User: The target is a MarR family transcriptional regulator from Actinomycetes: MTTPRPNLGLLISLANVRTFSAATTALSEHGMTPRGYSVLELLQSGPRSQRDLAHLLQLDPSRIVALVDQLENADLVERRPHPDDRRIRQVETTPAGEAAYTVAREATESTLDAALHALSPRERETLAGLLERIVRPVEQA

The starting binder is a nanobody: QVQLVESGGGLVQAGGSLRLSCAASGSILRVLKTGWYRQAPGKQRELVAAIILDVKIYYADSVKGRFTLSRDNAKNTVYLQMNSLKPEDTAVYYCNVAKERKYWGQGTQVTVSS

Co-folded model of the target and the binder:
């Protein structure tokens, strides 16, 4: 069967919709949202300011504040003064937040595995490499 | 919108046991956290034990091996079985549910005498 040249933009968009829907469904069974999970994931590399979190998640200030408040109210994160500039508040995970991240990660990975079942492990590795090259920031001269 | 009522506190000698109950007016499933905090006189409120994302049970280091958290979903009730109690466990114990916001019970006093 011959096919026309694939519309990669549409395929990427549809793949994103399916994987995001799968993640949303899996996380909702635990009372977690995709944005809440994303905050916990971003904090795995260390504390971050709310400004950094807003930038990375492309959220306006009121939305990032509400998101961090929700997680802090559950004691999954906490705000602390930045060691180099006390006017900056850093967000970091708690031990309970690390446990929540582990549960959320396992839930989303299990659902993603099901959504990607048509791809072999080698094909998934190839796809990951291709996607990373697309989303990697372009170096500035 | 969620009401939490604790019970089961009291006075017990060191080495003894108590079982705390927390009845919720609504479902405690699909929430970020359900569990117990305590506050001793002059101390900050601290997390004791919690069910996190409905599956992971967290215990503070000070209570591991002595306290057991469990949940009865049909009754919307969370239990804290406290064994091998020490005078340091004396505190007001608060039930907590974290959904769109924090919900707290009124607290129940636990006093452990030497």

Where do they meet?

Model: The target offers a largely nonpolar helix face from Ala96 to Ala107, a stretch from Glu29 to Met32, and a turn from Asn73 to Leu76. Numbering runs sequentially along each chain, without an antibody scheme. Structures and binding changes here are computed, not measured, and reflect how a model rates each variant's interface.

User: What does mutating the nanobody's leucine 32 to isoleucine do?

Model: It is predicted to be harmful. Leu32, in CDR1, rests against the target's Met32, Gln70 and Ala74, while the variant cannot be placed reliably. Branching nearer the backbone may fit this arrangement poorly. The starting sequence remains the working design.

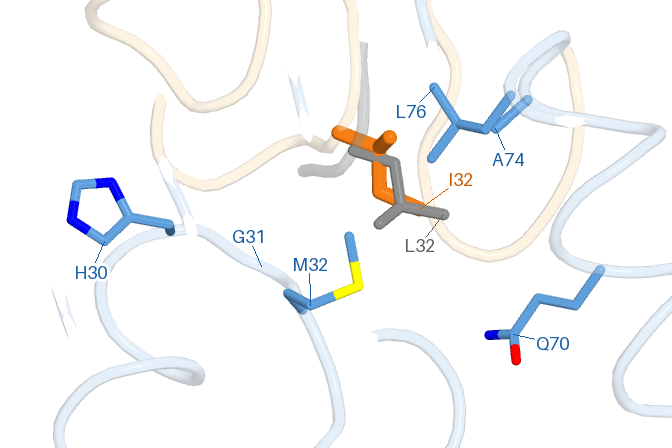
Leucine 32 to isoleucine near the target's Met32, Gln70 and Ala74, with the old side chain gray, the new orange and target residues blue. Each close-up shows one of several predicted models, with close polar atoms joined by dashes; a bond that most other predictions lack is treated as absent in the text.

User: And lysine 102 to glycine, in CDR3?

Model: That is predicted to be helpful, and it joins the working design. Lys102 has a hydrogen bond to the target's Asn73 and a salt bridge to Asp75; glycine makes no lasting contact. The binder's Tyr37 also loses its bond to Asp75, but its Lys99 gains a backbone hydrogen bond to the target's Gln70. Shedding a long side chain may let the loop settle better.

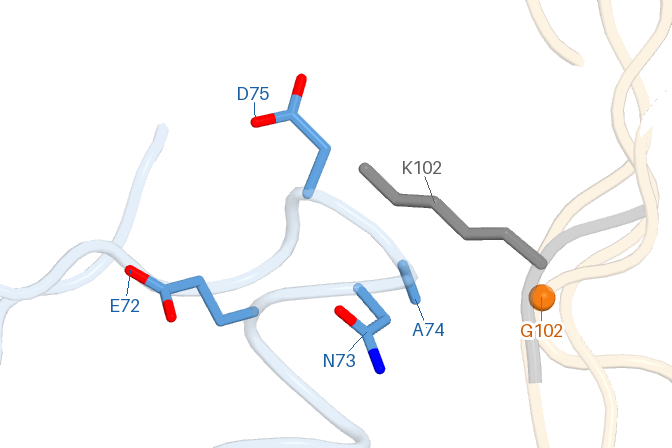
Lysine 102 to glycine beside the target's Asn73 and Asp75.

User: What about leucine 32 to valine with aspartate 54 to glycine?

Model: The pair is predicted to be damaging and is dropped. Val32 touches the target's Leu76 instead of Met32, Gln70 and Ala74, and CDR2's Gly54 loses aspartate's faint contact with Glu29 and His30. The binder's Tyr37 regains Asp75, but its Lys33, Leu53 and Lys99 lose contacts. Either mutation could be responsible.

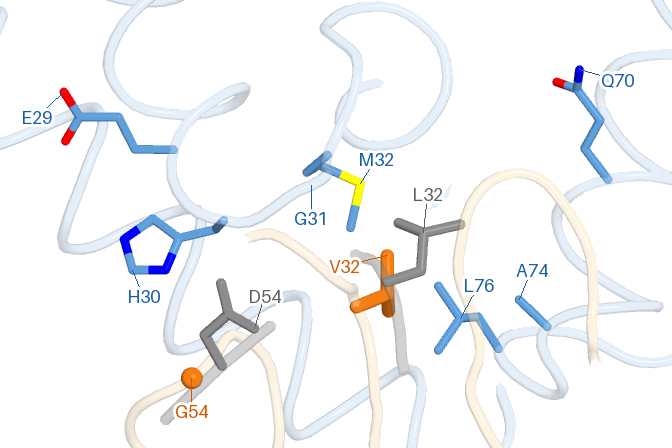
Leucine 32 to valine and aspartate 54 to glycine, with the target's His30, Met32 and Leu76.

User: Suppose leucine 32 to isoleucine comes with isoleucine 52 to phenylalanine?

Model: Together they are predicted to be advantageous, and both are kept. Ile32 now pairs its backbone with the target's His30 and nestles against Gly31, Met32 and Leu76. In CDR2, Phe52 extends isoleucine's coverage of the target's Ala96 and Ala100 to Ala99 and Val103, plausibly because small alanines leave room for a ring. The binder's Lys33 and Tyr37 gain hydrogen bonds to Ala74 and Asp75. Ile32 fared badly in the starting design, so its effect seems to depend on context.

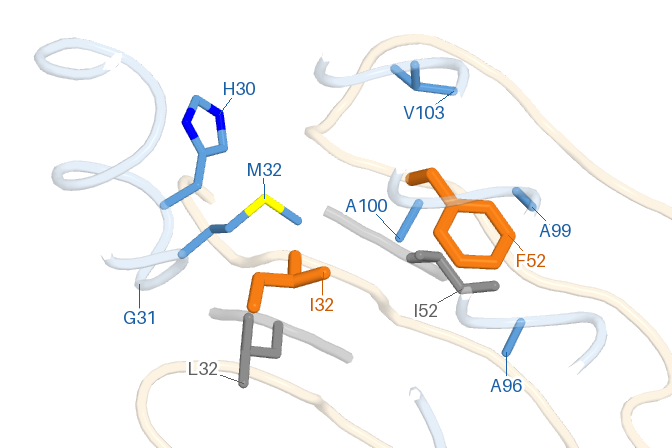
Leucine 32 to isoleucine and isoleucine 52 to phenylalanine, with the target's His30, Met32, Ala100 and Val103.

User: How about arginine 30 to leucine plus alanine 98 to leucine?

Model: This variant is predicted to be very harmful. Arg30 only grazes the target's Glu29 and His30, as Ala98 does Ala74, yet no dependable pose emerges. Lost charge or added bulk might be the cause, and neither mutation is kept.

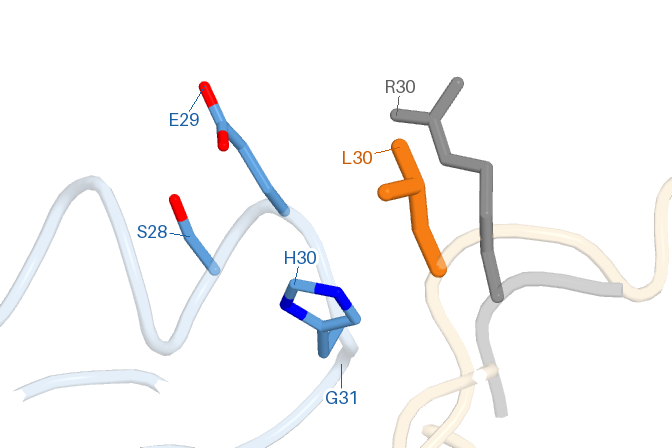
Arginine 30 to leucine near the target's Glu29 and His30.

User: Glutamate 100 to asparagine?

Model: It is predicted to be harmless, with no clear gain. Glu100 in CDR3 brushes the target's Gly31 and Gln70, while Asn100 makes a backbone hydrogen bond to Gln70. That bond apparently adds little, and glutamate stays.

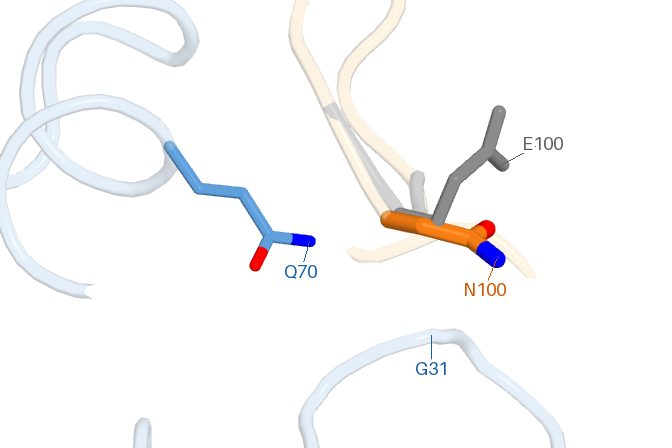
Glutamate 100 to asparagine beside the target's Gly31 and Gln70.

User: What happens with phenylalanine 52 to isoleucine and glycine 102 to leucine?

Model: The combination is predicted to be severely damaging, so it is discarded. In the working design, Phe52 covers the target's alanine-rich helix, and Gly102's backbone now hydrogen-bonds to its Asn73. The variant has no trustworthy pose. Less coverage, crowding at the turn, or both could explain it.

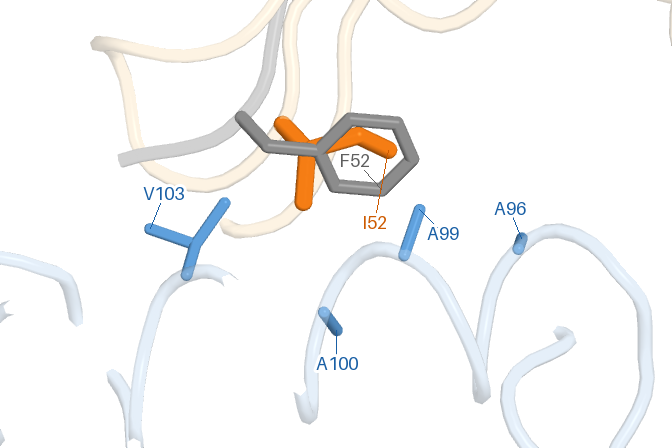
Phenylalanine 52 to isoleucine by the target's Ala96, Ala99, Ala100 and Val103.

User: And isoleucine 32 to valine?

Model: Valine is predicted to be tolerated, leaving things about level. It preserves the backbone bond to the target's His30 and the contacts with Met32 and Leu76, though not Gly31. The binder's Phe52 slips off Val103 while its Trp104 reaches Asp75. Either branched side chain seems adequate here, and Ile32 remains.

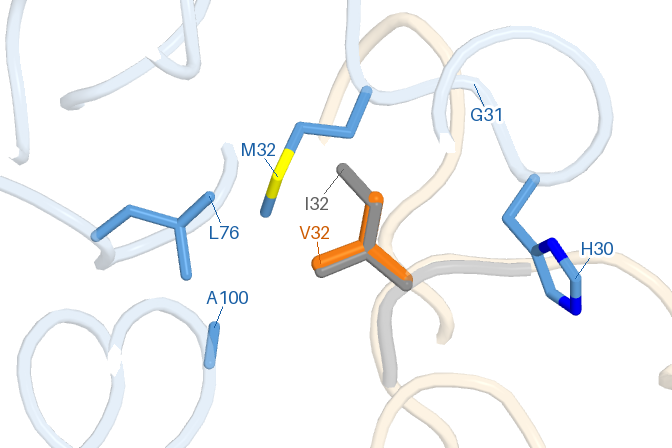
Isoleucine 32 to valine among the target's His30, Gly31, Met32 and Leu76.

User: What of arginine 30 to asparagine with glycine 102 to lysine?

Model: They are predicted to be strongly harmful and are left out. Arg30's light touch on the target's Glu29 and Gly102's bond to Asn73 give way to an uncertain placement. Lysine fared worse than glycine before, but Asn30 may share the blame.

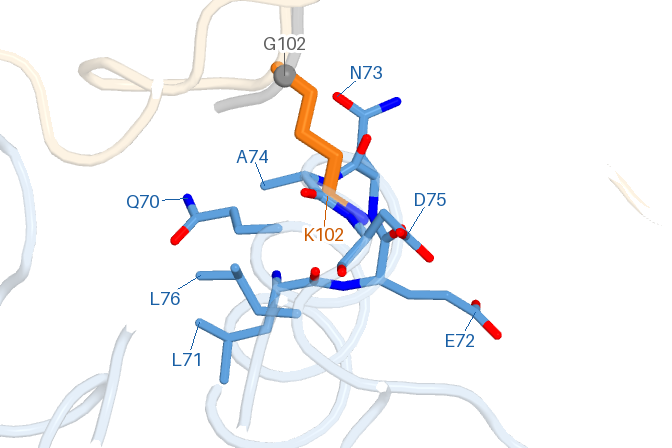
Glycine 102 to lysine, with the variant overlaid on the earlier design's pose near the target's Asn73 and Asp75.

User: Lysine 99 to arginine?

Model: The swap is predicted to be harmless but brings no benefit, so lysine stays. Both of these positive CDR3 side chains merely skim the target's His30 and Gly31.

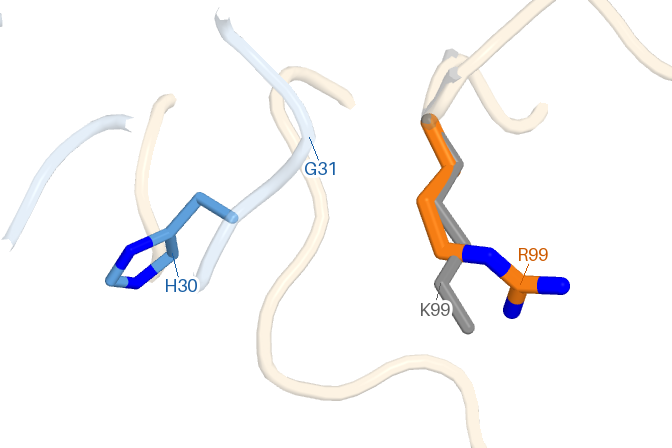
Lysine 99 to arginine near the target's His30 and Gly31.

User: How do arginine 30 to glutamine and leucine 53 to tryptophan fare?

Model: They are predicted to be highly damaging, and neither is retained. Gln30 sits closer against the target's Glu29, and Trp53 adds Leu27 to leucine's contacts with His30, Val103 and Ala104. However, the binder's Asp54 loses a hydrogen bond to His30. The large ring may disturb CDR2, or Arg30's charge may be missed.

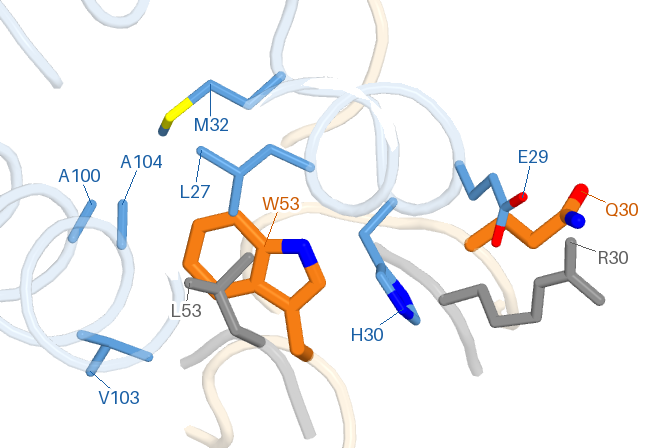
Leucine 53 to tryptophan and arginine 30 to glutamine, with the target's Leu27, Glu29, His30 and Val103.

User: What about glycine 102 to arginine alone?

Model: Arginine is predicted to be very harmful. Glycine's backbone bonds to the target's Asn73, whereas the variant finds no convincing pose, despite the acidic Asp75 nearby. This suggests that close approach or flexibility matters more than charge pairing. Gly102 stays.

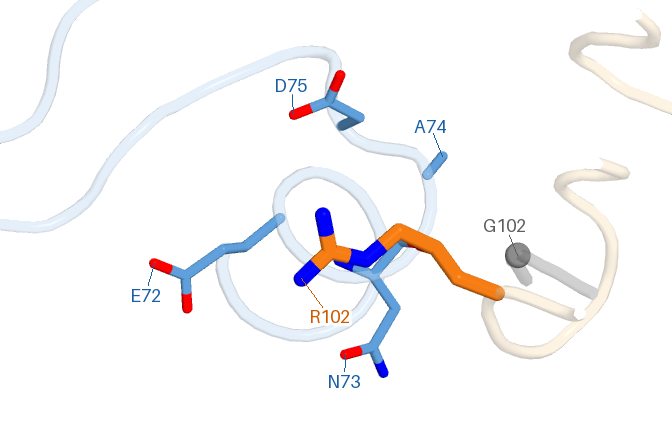
Glycine 102 to arginine by the target's Glu72, Asn73 and Asp75.

User: And isoleucine 32 to proline?

Model: That is predicted to be severely damaging, and the model cannot settle on a placement. Proline stiffens the loop and lacks an amide hydrogen, so it probably disrupts the backbone pairing with the target's His30 that isoleucine and valine support here. Ile32 is retained.

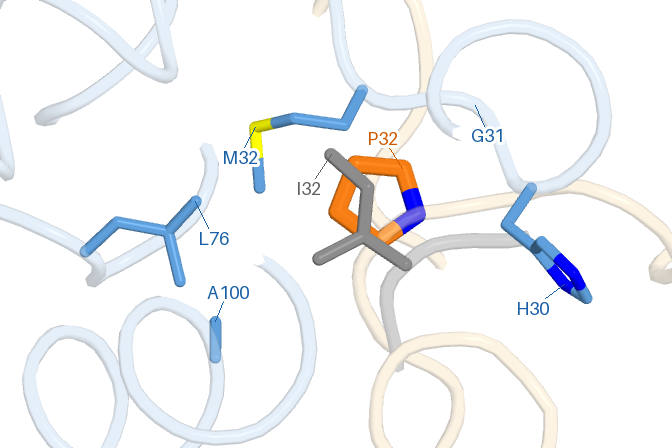
Isoleucine 32 to proline near the target's His30, Met32 and Leu76.

User: What comes of leucine 29 to serine with valine 55 to leucine?

Model: This pair is predicted to be helpful and enters the working design. Position 29 in CDR1 has no stable target contact either way. In CDR2, Val55 hardly reaches the target's Val103, while the longer Leu55 lies against it. Better nonpolar contact is a plausible reason, though Ser29 could contribute indirectly.

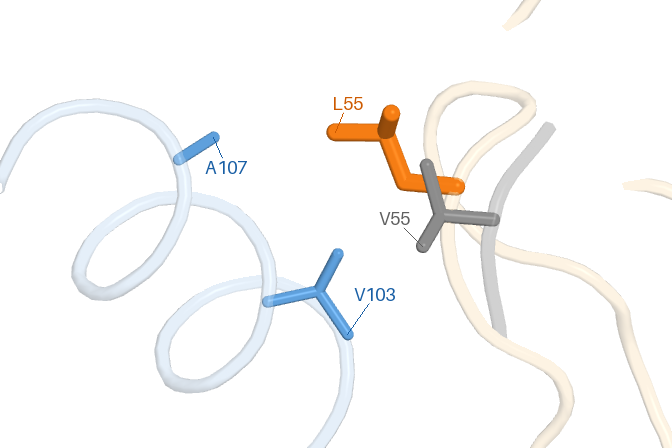
Valine 55 to leucine beside the target's Val103 and Ala107.

User: And aspartate 54 to glutamate with arginine 101 to tyrosine?

Model: These are predicted to be harmful and are not adopted. Glu54 keeps the hydrogen bond to the target's His30 but loses aspartate's snug fit. Tyr101 leans on the target's Asn73, which arginine only brushes, and the binder's Gly102 loses its bond there. New hydrogen bonds from the binder's Val31 and Trp104 apparently fail to compensate, and the two mutations cannot be separated.

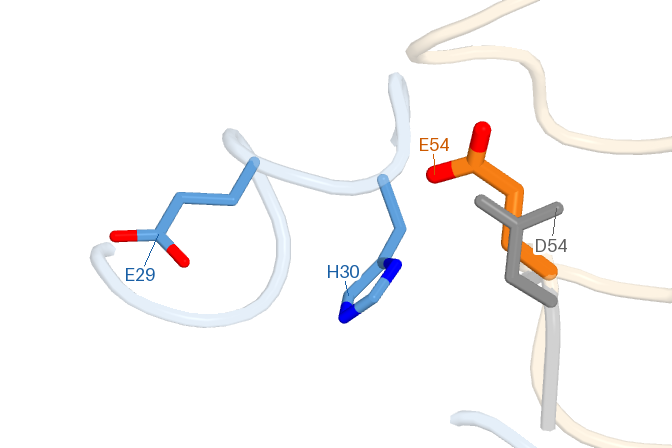
Aspartate 54 to glutamate by the target's Glu29 and His30.

User: Which design is best overall?

Model: The one carrying Ser29, Ile32, Phe52, Leu55 and Gly102, with a confidently modelled interface and predicted binding far better than the start: QVQLVESGGGLVQAGGSLRLSCAASGSISRVIKTGWYRQAPGKQRELVAAIFLDLKIYYADSVKGRFTLSRDNAKNTVYLQMNSLKPEDTAVYYCNVAKERGYWGQGTQVTVSS

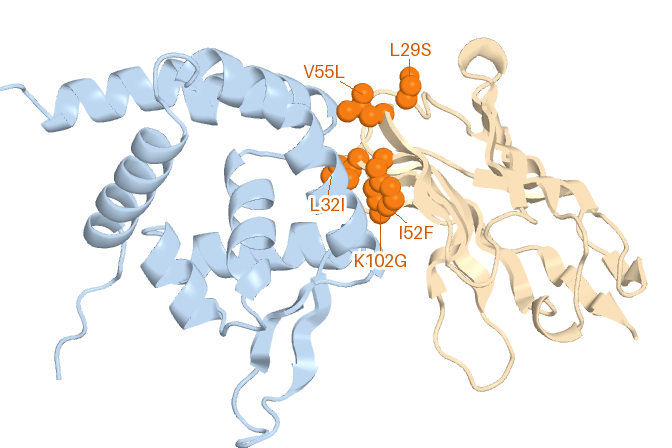
The final complex, with the target pale blue, the binder pale orange and side chains that differ from the start as orange spheres.

User: So what does this target want from a binder?

Model: The predictions favor nonpolar coverage of the target's helix around Ala100 and Val103, supplied by an aromatic ring at binder position 52 and leucines at 53 and 55. With Phe52 present, position 32 suits isoleucine or valine, its backbone paired with the target's His30, which the binder's Asp54 also bonds. At the target's Asn73 to Asp75 turn, they favor glycine at binder position 102, alongside hydrogen bonds from Lys33 and Tyr37.

They argue against proline at 32 and long side chains at 102. Replacing Arg30, altering Asp54 or enlarging Leu53 also looks risky, though those mutations appear only in pairs.